# A nanobody against a DUF2283 domain-containing protein

The target is a DUF2283 domain-containing protein from Actinomycetota, possibly one domain of a longer chain.

Target sequence: MSLRAGPYTFNHVTYDGPSDVLYAAIASPGAAAERRPTPEAHVLRFDSRGRFAGIILVSPREQLEREGGVFISLPDGSRARVQGFDRLLGDTNEY

The binder is a nanobody of 113 residues, with the starting sequence: QVQLQESGGGLVQPGGSLRLSCAASGTDYGYNPMGWYRQAPGKERELVASISNDDDIDYAESVEGRFTISRDNVKNTLYLQMNSLKPEDTAMYYCRDFQTFSWGQGTQVTVSS

Computed backbone of the complex, before any changes:
Amino acid sequence: MSLRAGPYTFNHVTYDGPSDVLYAAIASPGAAAERRPTPEAHVLRFDSRGRFAGIILVSPREQLEREGGVFISLPDGSRARVQGFDRLLGDTNEY
Amino acid sequence: QVQLQESGGGLVQPGGSLRLSCAASGTDYGYNPMGWYRQAPGKERELVASISNDDDIDYAESVEGRFTISRDNVKNTLYLQMNSLKPEDTAMYYCRDFQTFSWGQGTQVTVSS
Repeated sequence: MSLRAGPYTFNHVTYDGPSDVLYAAIASPGAAAERRPTPEAHVLRFDSRGRFAGIILVSPREQLEREGGVFISLPDGSRARVQGFDRLLGDTNEY
Repeated sequence: QVQLQESGGGLVQPGGSLRLSCAASGTDYGYNPMGWYRQAPGKERELVASISNDDDIDYAESVEGRFTISRDNVKNTLYLQMNSLKPEDTAMYYCRDFQTFSWGQGTQVTVSS
């Protein structure tokens, strides 16, 4: 199960439905060393070497229902639609 | 330290083809998300094609069907096969490593009759 935004595929996804918070990582990196907020109120995560490591989506189900999509500003400042979240919400019966 | 070096640009007639290469050196970035950008004189750099860390591929609408991005993870080399070239494809072409945010120095592509 994965999510996509811009050129990044997040292969390690954990969604906490009750809190509506999603954690997504590109790979199995070491501990995240830095977090940076985005204008959409989401979070970018970086490792100790400054490499982009993942994201935290805050209330993505709420955003999807109200705005028709989940969006995040990527490290270069460009805004991307997050792809794959609706599939994750529909009780995935296969991977 | 990551260094990216583009090559394969040149002058070509409309309808022709070129294959660009981007060699990565220093560290192994063969699985990193990578992309090709282009910049025409007086314009901003624009993303042309990208390949994700999981090999998912996207193209700009203006090049879809004509350009193909690929890579060789053993050689740490990113490719852009450009077919059916048009004068509007004339630009400096750059590769970028999206994990480290590194840029190459660019290779010029000129399409004219």

All structures and binding effects described here are computed, not measured. Numbering runs sequentially along each chain and follows no antibody scheme.

The target's site combines strand residues, including Arg4, Tyr8 and Thr9, with loop residues such as Pro7, Arg51, Phe52, Pro75 and Asp76. Initially, the nanobody's first binding loop, CDR1, rests against Pro7 and Tyr8. CDR2 meets Arg4 and Thr9, while CDR3 reaches from Tyr8 to Phe52 and Asp76. Each step mutates the working design, the best found so far, and is compared with it.

## Step 1: I51V and N53L

This variant is predicted to be a weaker binder than the starting design. Binder Ile51 only grazes target Pro7, whereas Asn53 lies against target Thr9 and hydrogen-bonds to its backbone. A leucine side chain cannot make that bond, a plausible cost, but the variant has no reliable pose and neither mutation is isolated.

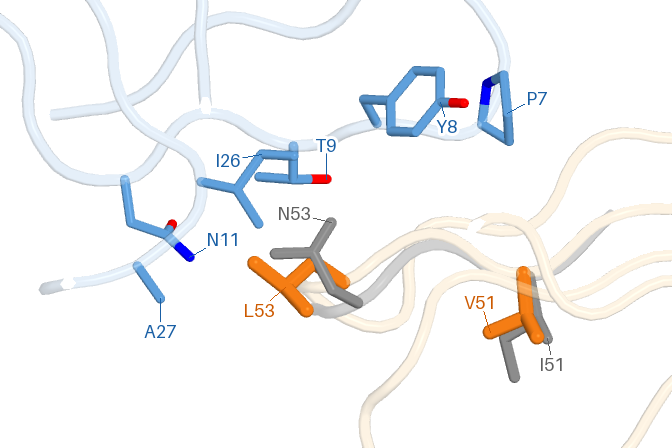
I51V and N53L overlaid on the earlier pose, with old side chains gray, new ones orange, and target residues, including Pro7 and Thr9, blue. In every panel, a dashed line is a polar contact in that particular model; the description keeps to bonds found in a majority of the models.

## Step 2: S52D

S52D appears, in the model, to impair binding. Binder Ser52 in CDR2 hydrogen-bonds to target Thr9. The aspartate's placement is uncertain, but a larger, charged group that ordinarily only accepts hydrogen bonds may be a poor substitute for the hydroxyl.

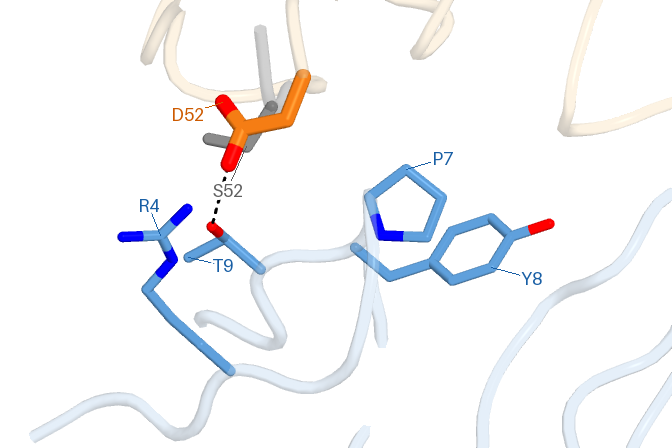
S52D beside target Arg4, Pro7, Tyr8 and Thr9.

## Step 3: P33F and S50M

In this variant, predicted recognition of the target is poorer. Binder Pro33 nestles against target Pro7 and Tyr8, and Ser50 just brushes target Arg4 and Pro7. Both replacements are larger and may crowd this surface, although no dependable pose confirms it.

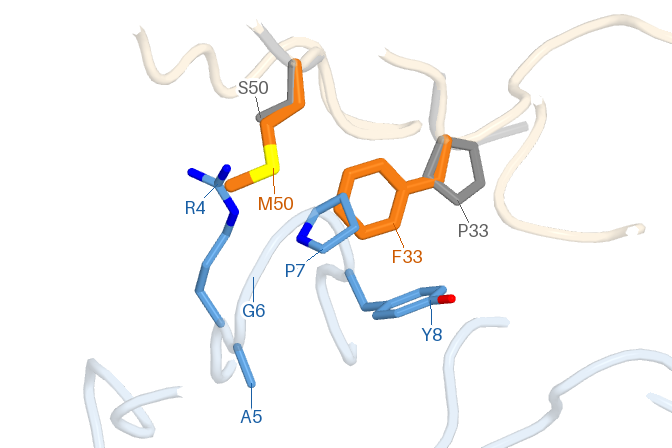
P33F and S50M overlaid on the earlier pose, near target Arg4, Pro7 and Tyr8.

## Step 4: S52T and D58Y

The variant shows poorer modelled binding. Binder Asp58 forms a salt bridge with target Arg4, which neutral tyrosine cannot reproduce. Threonine retains the hydroxyl that Ser52 offers target Thr9 but adds a methyl group. With the new geometry unresolved, either change could be responsible.

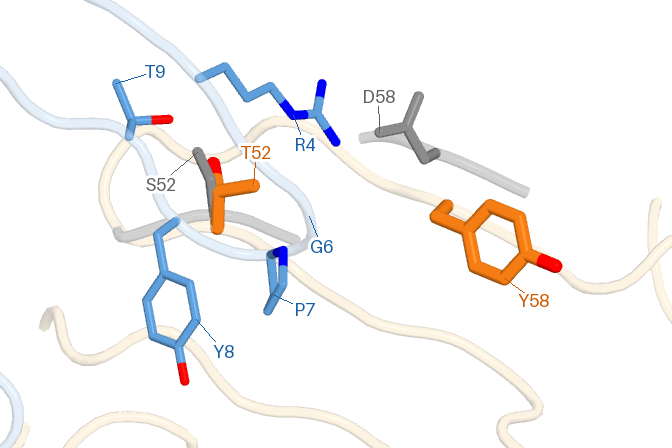
S52T and D58Y with target Arg4, Tyr8 and Thr9.

## Step 5: F98M and F101Y

Computed binding is weaker for this CDR3 pair. Binder Phe98 leans on target Pro7 and Tyr8, and Phe101 on target Phe46 and Pro75. Methionine removes a flat ring, while tyrosine brings a hydroxyl to a nonpolar contact. Either might disturb packing, but the new contacts are uncertain.

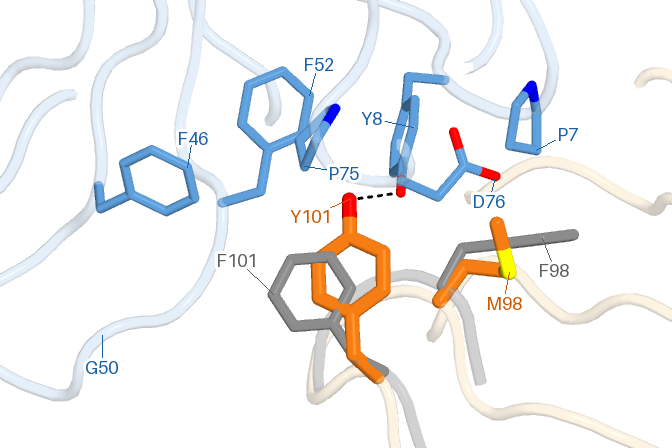
F98M and F101Y among target Pro7, Tyr8, Phe46 and Pro75.

## Step 6: P33R and S52G

This variant is expected to bind the target worse. A long, charged arginine replaces the compact proline against target Pro7 and Tyr8, and glycine removes the hydroxyl bonded to target Thr9. No clear pose emerges, and both changes may contribute.

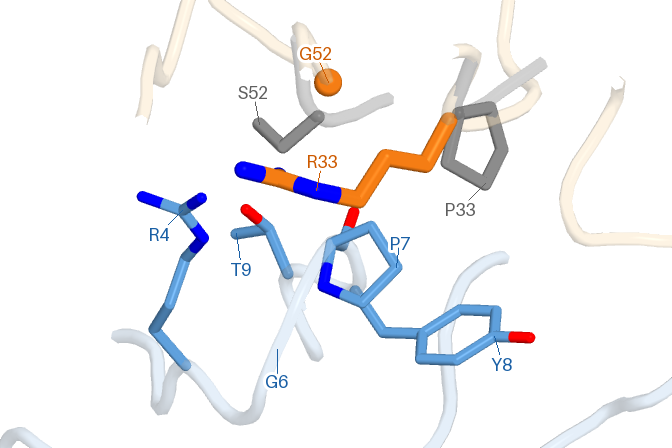
P33R and S52G overlaid on the earlier pose, near target Pro7, Tyr8 and Thr9.

## Step 7: P33Y

P33Y makes the working design a weaker predicted binder. Tyrosine could in principle pack against target Pro7 and Tyr8 as proline does, yet the variant cannot be placed reliably. This single mutation suggests that the position suits a compact side chain, or needs proline's restraint on the backbone.

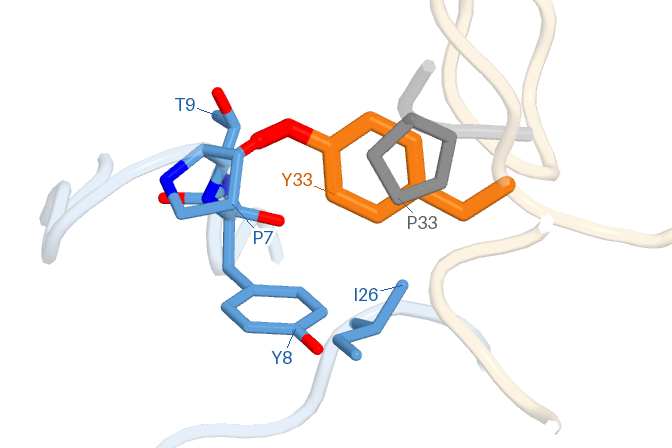
P33Y beside target Pro7, Tyr8, Thr9 and Ile26.

## Step 8: Y29F and F101L

Together, these mutations appear to improve modelled binding, and both enter the working design. Binder Leu101 lies against target Asp76, where Phe101 touched Phe46 and Pro75, and binder Gln99 gains packing against target Phe52. Position 29 makes no lasting contact before or after. The smaller leucine may let CDR3 settle differently, but the credit cannot be divided.

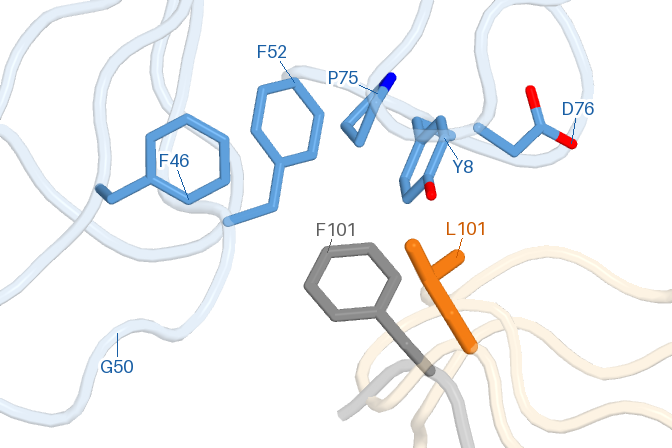
F101L among target Phe46, Phe52, Pro75 and Asp76.

## Step 9: Q99Y

With Q99Y, predicted recognition is far poorer than in the working design. Binder Gln99 lies against target Arg51 and Phe52 and hydrogen-bonds to the latter's backbone. A bulky, rigid ring may hinder that close approach, though there is no trustworthy pose to show it.

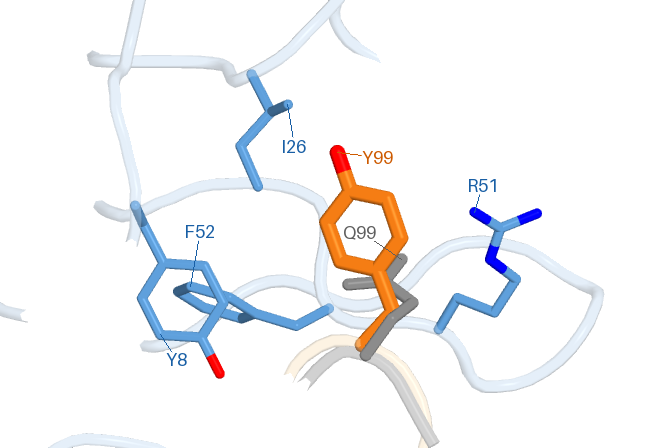
Q99Y near target Tyr8, Ile26, Arg51 and Phe52.

## Step 10: S52K and R96S

The variant shows much poorer computed binding. Serine cannot maintain binder Arg96's salt bridge with target Asp76, and lysine substitutes a long, positive chain for the hydroxyl at target Thr9. Both are plausible liabilities in a complex whose arrangement is now uncertain.

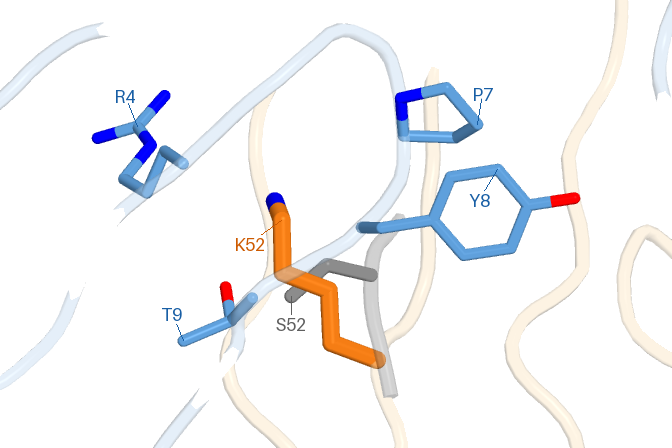
S52K beside target Arg4, Pro7, Tyr8 and Thr9.

## Step 11: S52L

The computation gives far weaker binding for S52L. Leucine adds bulk and has no side-chain group to hydrogen-bond with target Thr9. Its contacts are unresolved, but with aspartate also unfavorable, the position seems to call for a small hydroxyl-bearing residue.

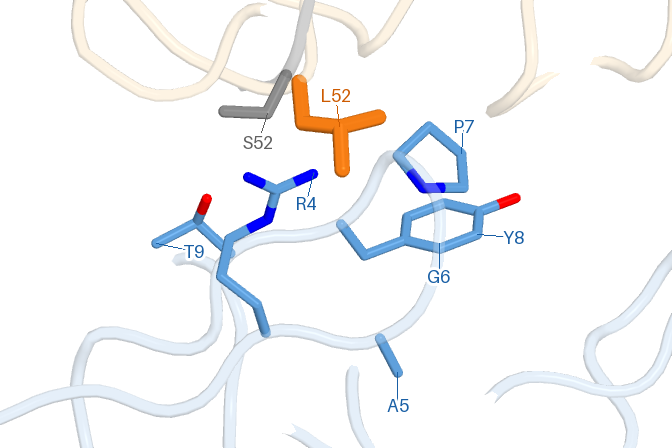
S52L overlaid on the earlier pose, along target Arg4 through Thr9.

## Step 12: S52D and F98Y

This variant is predicted to bind far worse. S52D again replaces the serine bonded to target Thr9, while F98Y adds a hydroxyl to the ring against target Pro7 and Tyr8. No settled pose results. Since S52D alone is unfavorable in the starting design, little can be concluded about tyrosine.

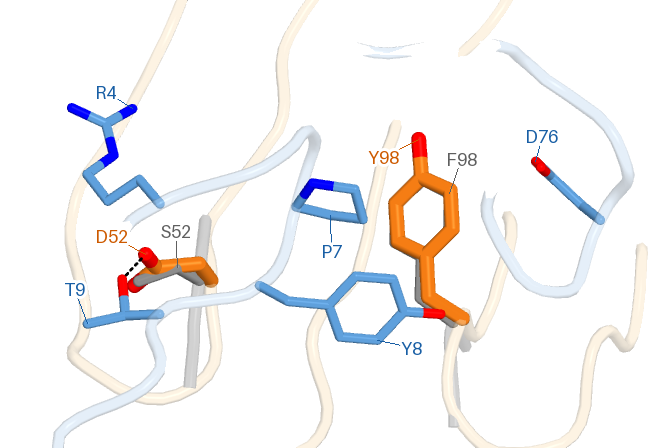
S52D and F98Y with target Pro7, Tyr8, Thr9 and Asp76.

## Step 13: N53W and D54F

The double mutant is a much weaker binder in the model. Binder Asn53 touches target Thr9 and Ile26 and bonds to the Thr9 backbone, while Asp54 also rests on Thr9. Large aromatic rings may fit this polar stretch of CDR2 poorly, although their placement is unknown.

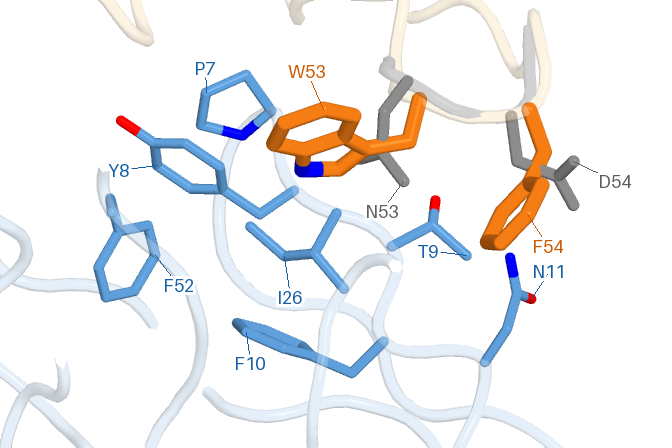
N53W and D54F overlaid on the earlier pose, near target Thr9, Asn11 and Ile26.

## Step 14: S52H and D54L

These mutations appear to impair predicted binding severely. Both original residues contact target Thr9. Histidine can hydrogen-bond but is much larger than serine, and leucine removes a charge. Lacking a credible pose, the model cannot say which matters more.

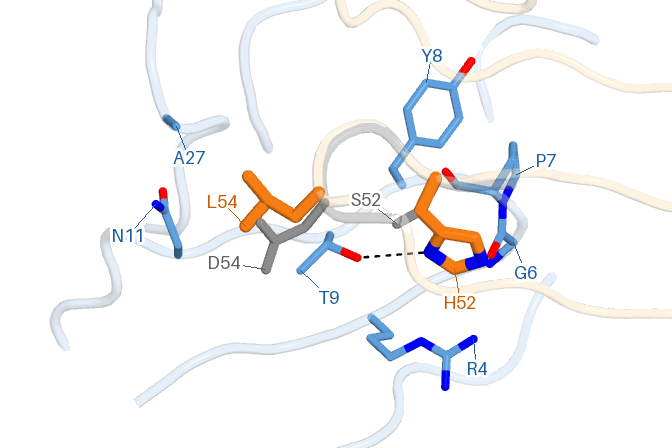
S52H and D54L near target Arg4, Thr9 and Asn11.

## Step 15: Y31N

In the Y31N variant, computed recognition improves, and the mutation joins Y29F and F101L in the working design. Neither tyrosine nor asparagine at this CDR1 position touches the target consistently, and binder Gln99 loses its packing against target Phe52. The contacts do not explain the gain.

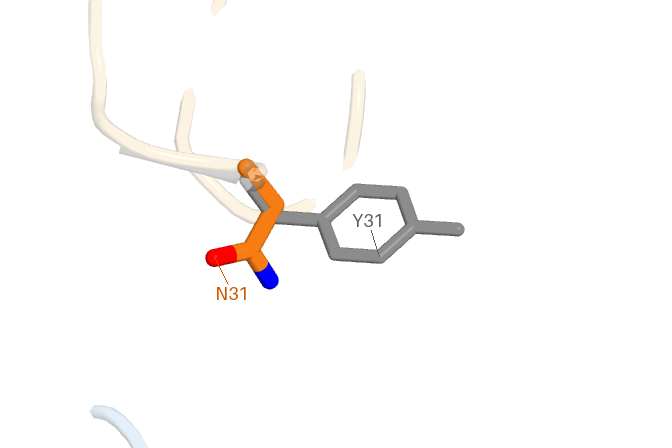
Y31N, with no target residue close enough to be drawn.

## Step 16: D56I

The D56I variant shows poorer predicted binding. In the working design, binder Asp56 lies against target Arg4, forms a salt bridge with it and hydrogen-bonds to target Thr9. Isoleucine preserves only the packing, which suggests that the carboxylate's polar interactions matter here.

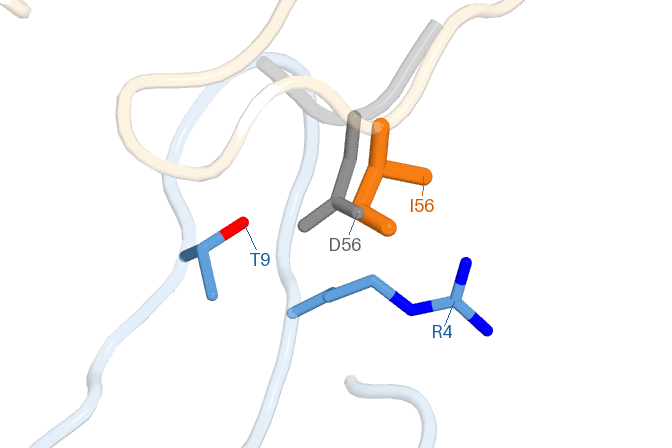
D56I with target Arg4 and Thr9.

## Step 17: F98M

Computed binding is far weaker for F98M alone. Binder Phe98 covers target Pro7 and Tyr8, and its backbone hydrogen-bonds to Tyr8. Methionine is also hydrophobic, but the variant has no well-defined pose. The ring's flat, rigid shape probably matters as well as its nonpolar character.

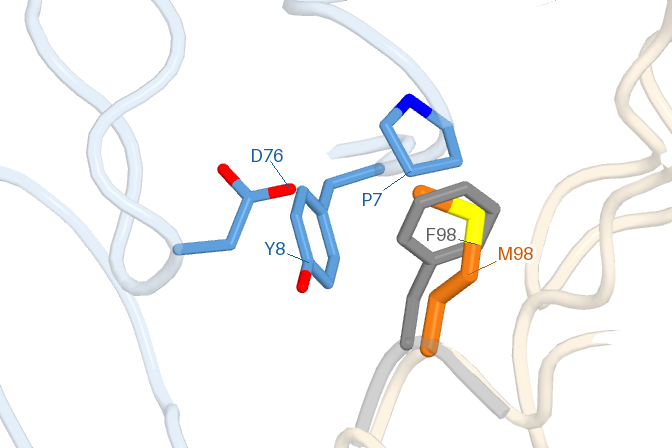
F98M beside target Pro7, Tyr8 and Asp76.

## Step 18: N32P and Q99L

This variant is predicted to bind far better, and both mutations are carried forward. Binder Pro32 gives up Asn32's hydrogen bond to target Arg51 and makes no steady contact. Leu99 loses Gln99's packing against Arg51 but bonds to the backbone of target Phe52 through its own backbone, which needs no polar side chain.

Elsewhere, binder Asp28 gains salt bridges with target Arg49 and Arg51, and Phe29 meets target Ala27, while Asp56 loses its hydrogen bond to target Thr9. Proline may shape CDR1 so that its neighbors reach the target, but neither mutation is tested alone.

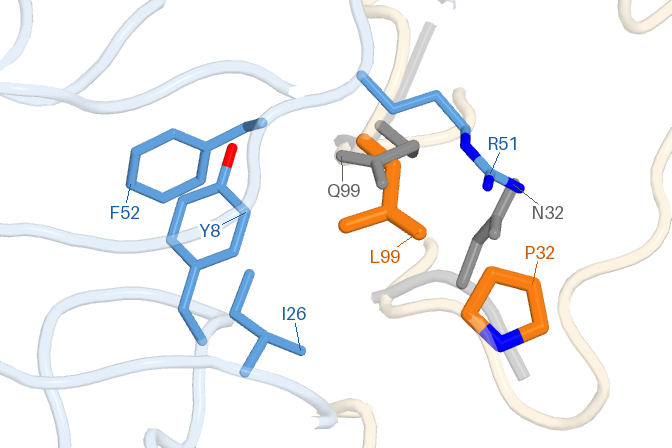
N32P and Q99L near target Tyr8, Ile26, Arg51 and Phe52.

## Step 19: R96A and L99Y

Compared with the working design, this variant is a far weaker predicted binder. Binder Ala96 loses the salt bridge to target Asp76, Leu101 leaves that same residue, and Phe29 parts from target Ala27. Binder Tyr99 keeps the backbone bond and adds packing against target Arg51 and Phe52, while binder Tyr37 and Asp54 gain hydrogen bonds to target Asp76 and Asn11, respectively.

The lost charge pair may outweigh these additions, but tyrosine could share the blame, given the result for Q99Y.

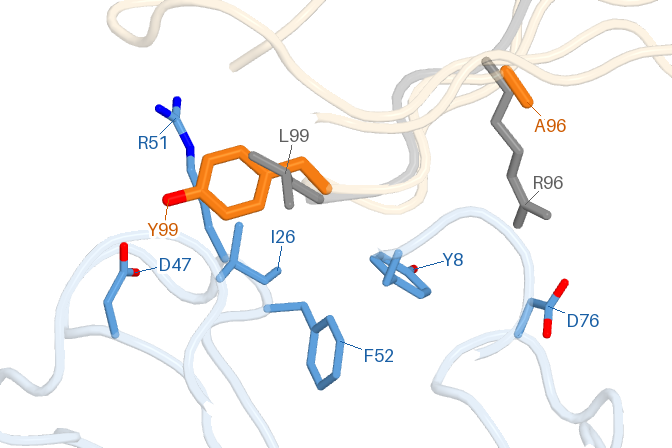
R96A and L99Y with target Arg51, Phe52 and Asp76.

## The design with Y29F, Y31N, N32P, Q99L and F101L

The best design overall comes from step 18 and is predicted to bind far better than the starting nanobody, with a confidently modelled interface.

Final sequence: QVQLQESGGGLVQPGGSLRLSCAASGTDFGNPPMGWYRQAPGKERELVASISNDDDIDYAESVEGRFTISRDNVKNTLYLQMNSLKPEDTAMYYCRDFLTLSWGQGTQVTVSS

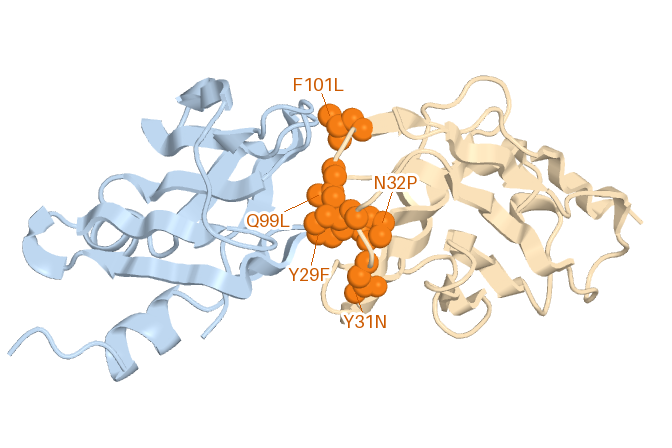
The final complex, with the target pale blue, the binder pale orange and the mutated side chains as orange spheres.

## What this target wants from a binder

Around target Pro7, Tyr8 and Thr9, the predictions favor a close fit: compact Pro33, aromatic Phe98 and small, hydrogen-bonding Ser52 on the binder. Single mutations support each choice. Polar Asn53 and Asp54 also seem worth keeping, although that evidence comes from paired changes.

The favored design also matches the target's charges. Binder Asp56 and Asp58 face target Arg4, Asp28 faces target Arg49 and Arg51, and Arg96 faces target Asp76. Of these, only Asp56 is tested alone.

In CDR3, the predictions favor Leu99, with its backbone bonded to target Phe52, and Leu101 against target Pro75 and Asp76. Each arrives with a CDR1 partner, Pro32 and Phe29 respectively, and Asn31 helps without steady contact. The predictions argue against bulky residues at binder positions 33 and 52, methionine at 98, tyrosine at 99, and removing the charges that pair with the target.